Interviewer: The target is a DUF2470 domain-containing protein from Agrococcus, possibly just one domain of it.

Its sequence is: MTFRYTDDVIEAVVHHMNGDHGDDQLAIVREHARPDAASATLVTLGADGLGFDVEVPEGPELVTERVTVAWPMPIAERADIRRAVVALMPRENTD

The starting nanobody is: AVQLQASGGGFVQPGGSLRLSCAASGFTGNFESMGWFRQAPGKEREFVSAIVSFDGEKYYADSVKGRFTISRDNSKNTVYLQMNSLRAEDTATYYCAAMKRLRIDPLSPSNYDYWGQGTQVTVSS

Co-folded model of the target and the binder:
């Protein structure tokens, strides 16, 4: 009840992560969902976690797959989204 | 090469105000955090304030809360520290710092990759 994923919050996080942190997103997806991912683009987020469009190999082609990476912690305030994203990163990046 | 230039220091009476600026150059993209630390003679460098790009969240040391305000101008890659109600204990060299990587703790100086040369603030009674 305490935190709402408004369109403004979703747009701000998507813009920031895709603009400045694309390598981090790929690392998160490879760590938590698809180790074979070739790319990861954040498209949304909500109570379920981070929603990515991910390119993965299928034979000689790349196909796009929607992947959700669950939050590793409760999200009660806006700053928790940042903390959760950092917590999802590979361990050498969190320290 | 990334360079941070701090300016705006000076001499001021107790109760007075100063506005510090820190301009960044020589980098691509945006810094994840920009902040201010200070060091008085004989003391260790301490956290003052930071602003985080991810969510615009602002952090302040307890000793400056309610008196100092951090702000950022993304179009000019500049961070500001408005210092009001200055006290003798605020006397220090003020250093700006910047962090490229997304980190948990914007208060820790060890997480900051780039440092300015500093600007002197002297509050004389």

Where is the site?

Designer: On a mostly helical surface. The structures and binding effects here are all computed, so they are plausible estimates rather than measurements. Numbering runs sequentially along each chain.

In the binder's CDR2, F54 lies against target V13, H16, M17, I81, R82 and V85. Target R82 also forms a salt bridge with binder D55 and hydrogen bonds with binder Y59, R103 and I104. In CDR3, L102 meets target H21, R82, V86 and M89, while E32 in CDR1 hydrogen-bonds to target H16 and H21.

Interviewer: What does E57L+I104E do?

Designer: It gives a predicted gain and becomes the incumbent, the design to beat. In CDR2, L57 rests on target A79, which glutamate only grazes. Position 104 keeps its backbone hydrogen bond to target R82 and trades target V86 for R83. Leucine plausibly suits the nonpolar alanine, but neither substitution is isolated.

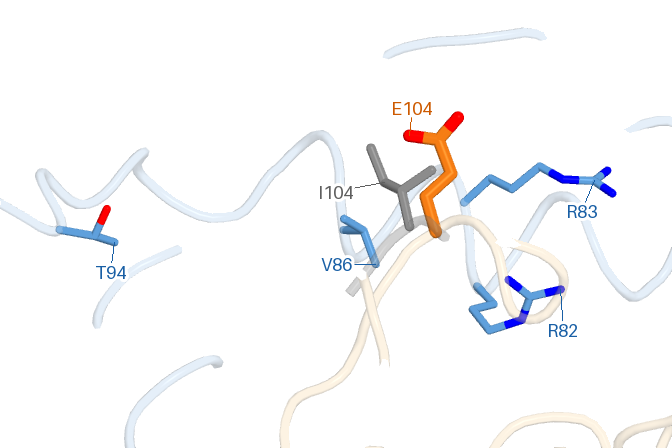
I104E is shown with the old side chain gray, the new one orange, and target R82, R83, V86 and T94 blue. The close-ups each come from a single predicted structure, whose polar contacts are dashed; only those that persist from model to model count as bonds in the text.

Interviewer: And L102Y?

Designer: A large predicted loss. Leucine nestles against target R82, V86 and M89, whereas the tyrosine candidate cannot be placed reliably. The larger ring probably does not fit.

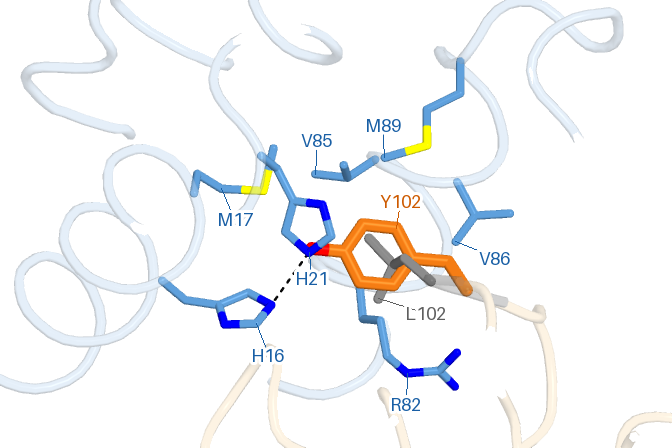
L102Y is shown among target H21, R82, V86 and M89.

Interviewer: What about N111S, in CDR3?

Designer: The predicted effect is positive, so it is kept. Neither residue touches the target steadily, suggesting an indirect effect. Binder D55 moves its packing from target R78 to A79 and R82, and binder P106 settles against that R82, while binder L57 and Y59 lose contacts.

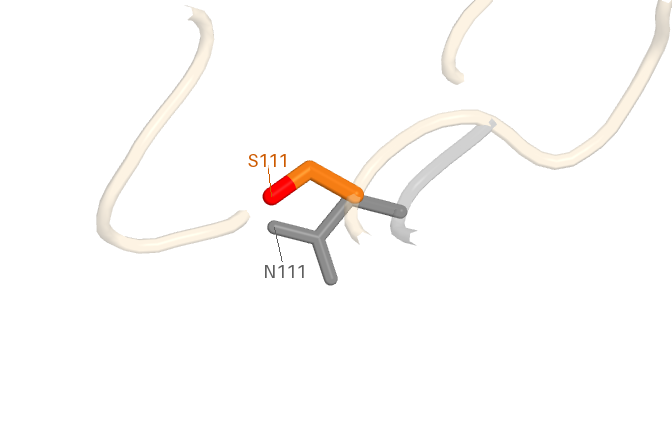
N111S is shown with no target residue near enough to draw.

Interviewer: How does F54L+R103Y fare?

Designer: The modelled interaction gets much weaker. Leucine retains most of phenylalanine's partners but misses target I81. Position 103 loses its backbone hydrogen bond to target R82, whose salt bridge passes from binder D55 to E32. Either substitution could be responsible.

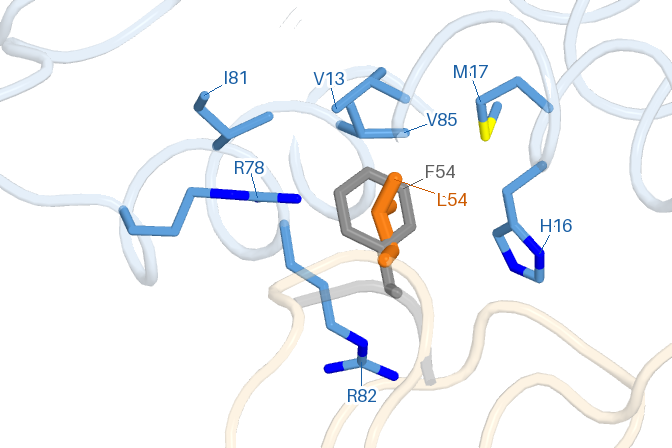
F54L is shown against target V13, H16, M17, I81 and V85.

Interviewer: And E32N+L102A+D105Y?

Designer: That is expected to hurt badly, and no dependable binding arrangement emerges. In the incumbent, E32 bonds to the target histidines and L102 covers target V86, while D105 in CDR3 only skims target R82. Alanine may leave a gap, though the effects cannot be separated.

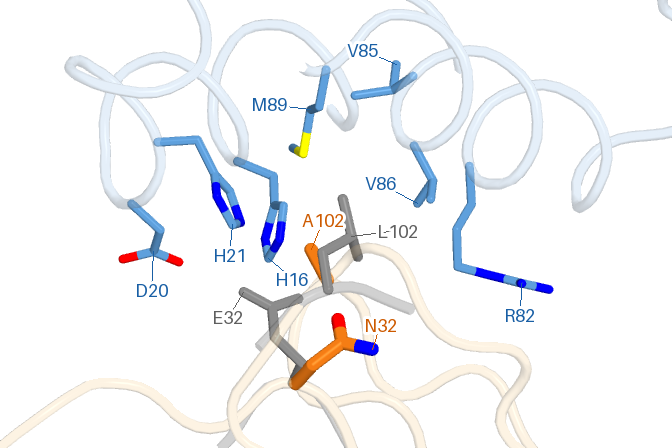
L102A and E32N are overlaid on the incumbent's pose, near target H16, H21 and V86.

Interviewer: What about D105R alone?

Designer: The predicted effect is strongly negative. Both side chains merely brush target R82, but binder D55 loses its packing against target A79 and R82. Repulsion between the arginines is a possible cause.

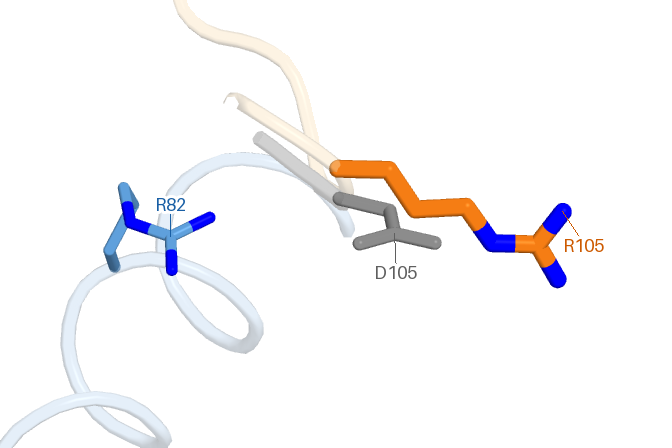
D105R is shown beside target R82.

Interviewer: What happens with D55W+R101H+P106D?

Designer: A large predicted loss, with the binder's placement uncertain. Tryptophan removes the charge that pairs D55 with target R82, and aspartate replaces the proline lying against that arginine. Either could matter. Binder R101, in CDR3, has no stable contact to lose.

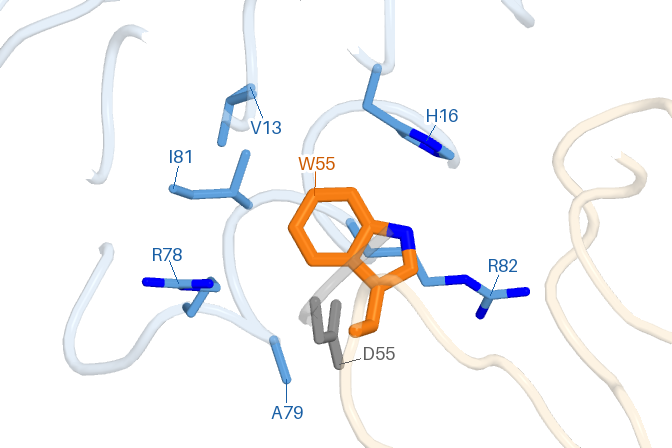
D55W is shown near target R78, A79 and R82.

Interviewer: And F54Y+D55S+R103E?

Designer: The modelled interaction becomes far weaker, and the new contacts cannot be trusted. Tyrosine brings a hydroxyl into F54's largely nonpolar surroundings, and serine cannot reproduce D55's salt bridge. Binder R103, normally bonded to target R82, changes too, so the cause stays open.

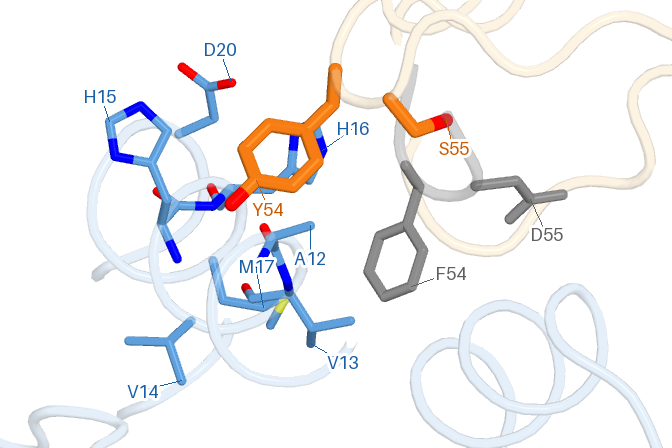
F54Y and D55S are overlaid on the incumbent's pose, near target V13, H16 and M17.

Interviewer: What does P106S do?

Designer: It is expected to hurt considerably. Proline leans on target R82, which serine hardly reaches. Binder F54 also loses its backbone hydrogen bond to target R78, and binder D55 loses packing. Position 106 seems to need nonpolar bulk against the arginine.

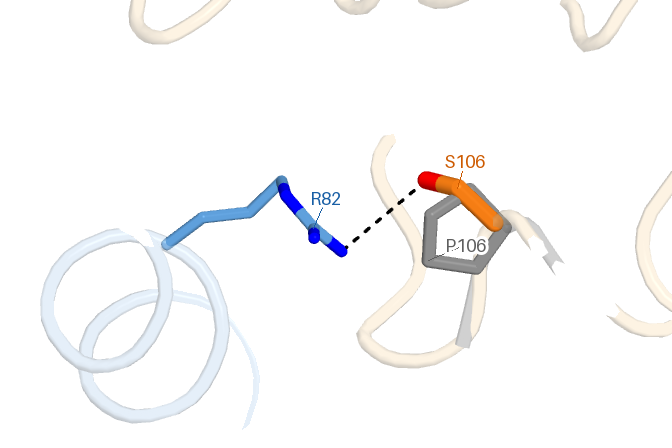
P106S is shown beside target R82.

Interviewer: How about F54S+D55W+R103Q?

Designer: The predicted loss is large, and no convincing complex forms. Serine gives up the ring spanning target V13, M17 and V85, while the other substitutions alter partners of target R82. Losing both packing and charge pairing is a likely explanation.

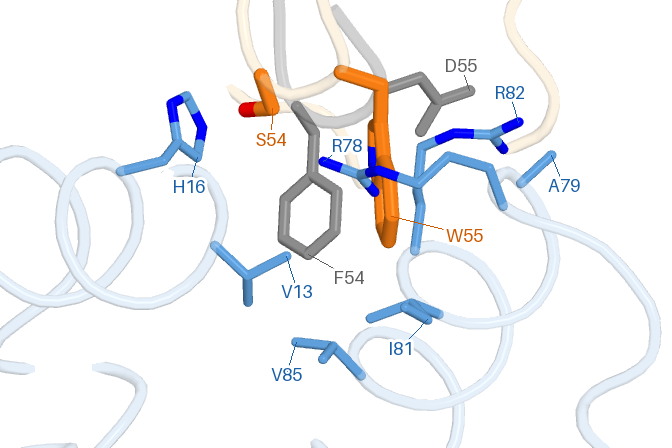
F54S and D55W are overlaid on the incumbent's pose, near target V13, R78, R82 and V85.

Interviewer: And Y59G+R101K+E104R?

Designer: The modelled interaction gets stronger, making this the incumbent. Glycine drops Y59's faint contacts, K101 grazes target R82, and R104 keeps the backbone bond there without packing against target R83. The binder shifts, with its S53 and D55 gaining backbone hydrogen bonds to target H16 and R78, respectively. No single substitution can take the credit.

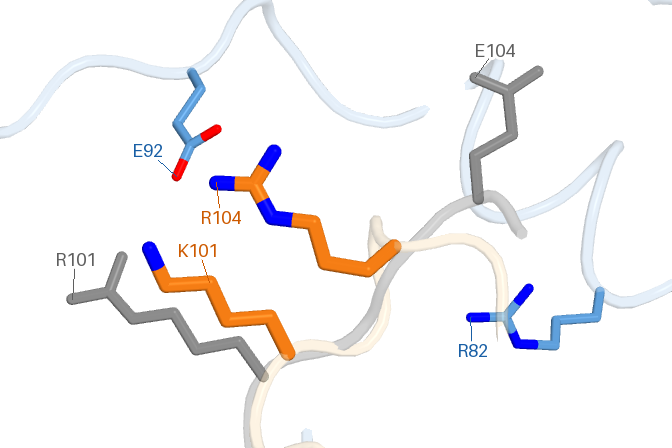
E104R and R101K are shown near target R82 and E92, with the old binder laid onto the new pose.

Interviewer: What about E32R+D55Q+L57F?

Designer: Its predicted effect is sharply negative, leaving no reliable placement. In the incumbent, E32 bonds to target H16 and H21, D55 now pairs with target R78, and L57 touches target R78 and A79. Removing both acids probably suits this arginine-rich site poorly, and phenylalanine may crowd it.

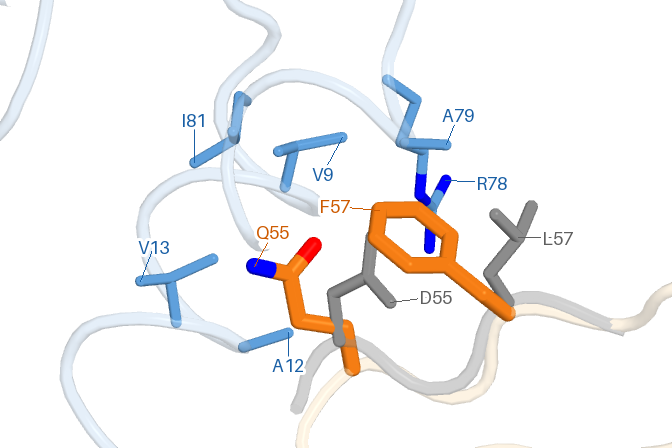
D55Q and L57F are overlaid on the incumbent's pose, near target R78, A79 and I81.

Interviewer: How does G59Y+K101R+P106V do?

Designer: It is expected to help, and is carried forward. The restored Y59 lightly touches target A79 and R82, and the restored R101 skims target N93 and T94. Valine, like proline, lies against target R82. The binder shifts again, its F54 regaining the backbone bond to target R78 and its D55 returning to target A79 and R82. Valine's own share is unclear.

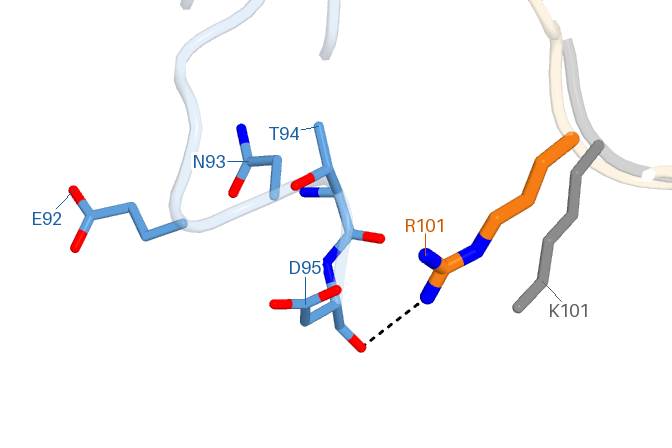
K101R is shown near target E92, N93, T94 and D95.

Interviewer: And R104P?

Designer: A large predicted loss. Proline keeps arginine's contacts with target R82 and R83 and even adds target V86, so local contacts don't explain it. Its rigidity may disturb the wider fit, since binder F54 loses its bond to target R78.

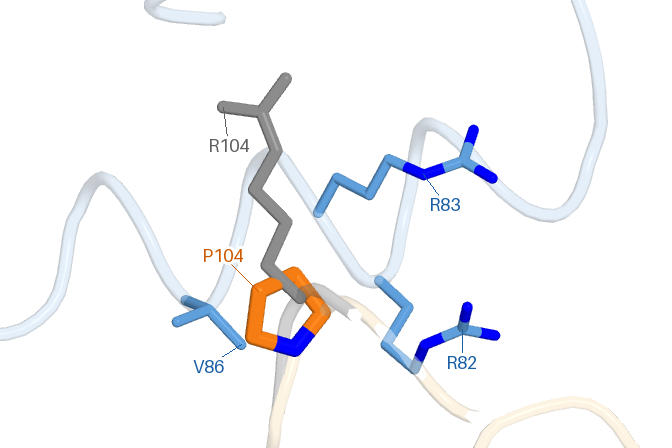
R104P is shown with target R82, R83 and V86.

Interviewer: What about S33A+K58T+R104D?

Designer: The modelled interaction weakens greatly. Binder positions 33 in CDR1 and 58 in CDR2 make no lasting target contact before or after, and D104 keeps arginine's partners. Binder D55 and V106 stop packing against target R82, although binder Y59 gains a hydrogen bond there. Negative charge alone is a doubtful explanation, since E104 appears in an earlier predicted gain.

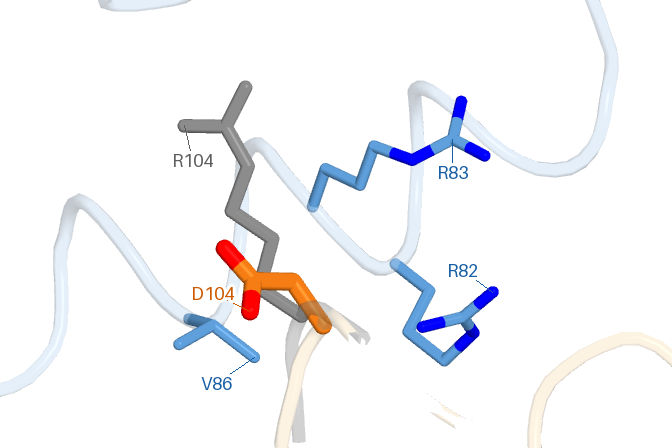
R104D is shown with target R82, R83 and V86.

Interviewer: And S53H+L102K?

Designer: That is expected to hurt severely, with no trustworthy arrangement. Binder S53 only brushes target H16, whereas binder L102 sits among target H21, R82, V86 and M89. Burying lysine's charge there is probably costly, though histidine may contribute.

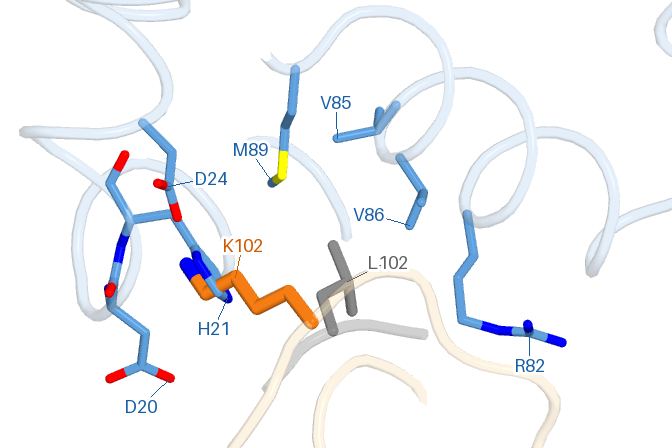
L102K is overlaid on the incumbent's pose, near target H21, R82, V86 and M89.

Interviewer: Which candidate comes out best overall?

Designer: The one carrying E57L+I104R+P106V+N111S relative to the start. Its predicted gain over that start is large, and its interface is modelled with confidence.

Its sequence is: AVQLQASGGGFVQPGGSLRLSCAASGFTGNFESMGWFRQAPGKEREFVSAIVSFDGLKYYADSVKGRFTISRDNSKNTVYLQMNSLRAEDTATYYCAAMKRLRRDVLSPSSYDYWGQGTQVTVSS

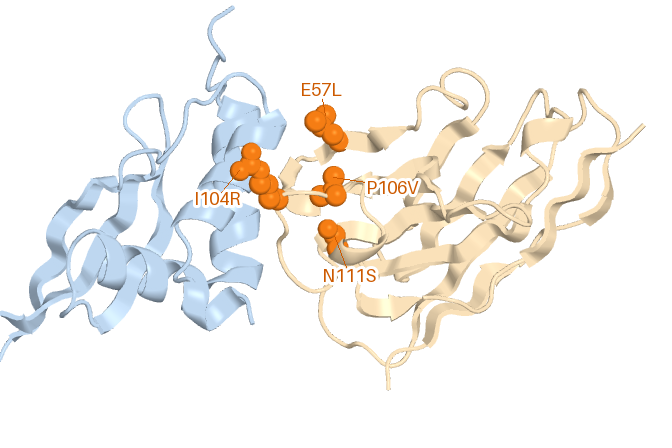
The whole final complex shows the target in pale blue and the binder in pale orange, with side chains that differ from the start as orange spheres.

Interviewer: So what does this target want from a binder?

Designer: The predictions favor nonpolar packing on the helices, with a cluster of contacts around target R82. On the binder, that means phenylalanine at 54 and leucine at 102, plus acids at 32 for the target histidines and at 55 for the salt bridge. The evidence for 32, 54 and 55 comes only from combined substitutions.

They also favor backbone hydrogen bonds from binder 103 and 104 to target R82, and a compact nonpolar residue, proline or valine, at binder 106. Serine at 111 is expected to help indirectly, while leucine at 57 and glutamate or arginine at 104 accompany predicted gains.

The clearest things to avoid in the binder are tyrosine at 102, proline at 104, arginine at 105 and serine at 106, each a large predicted loss on its own.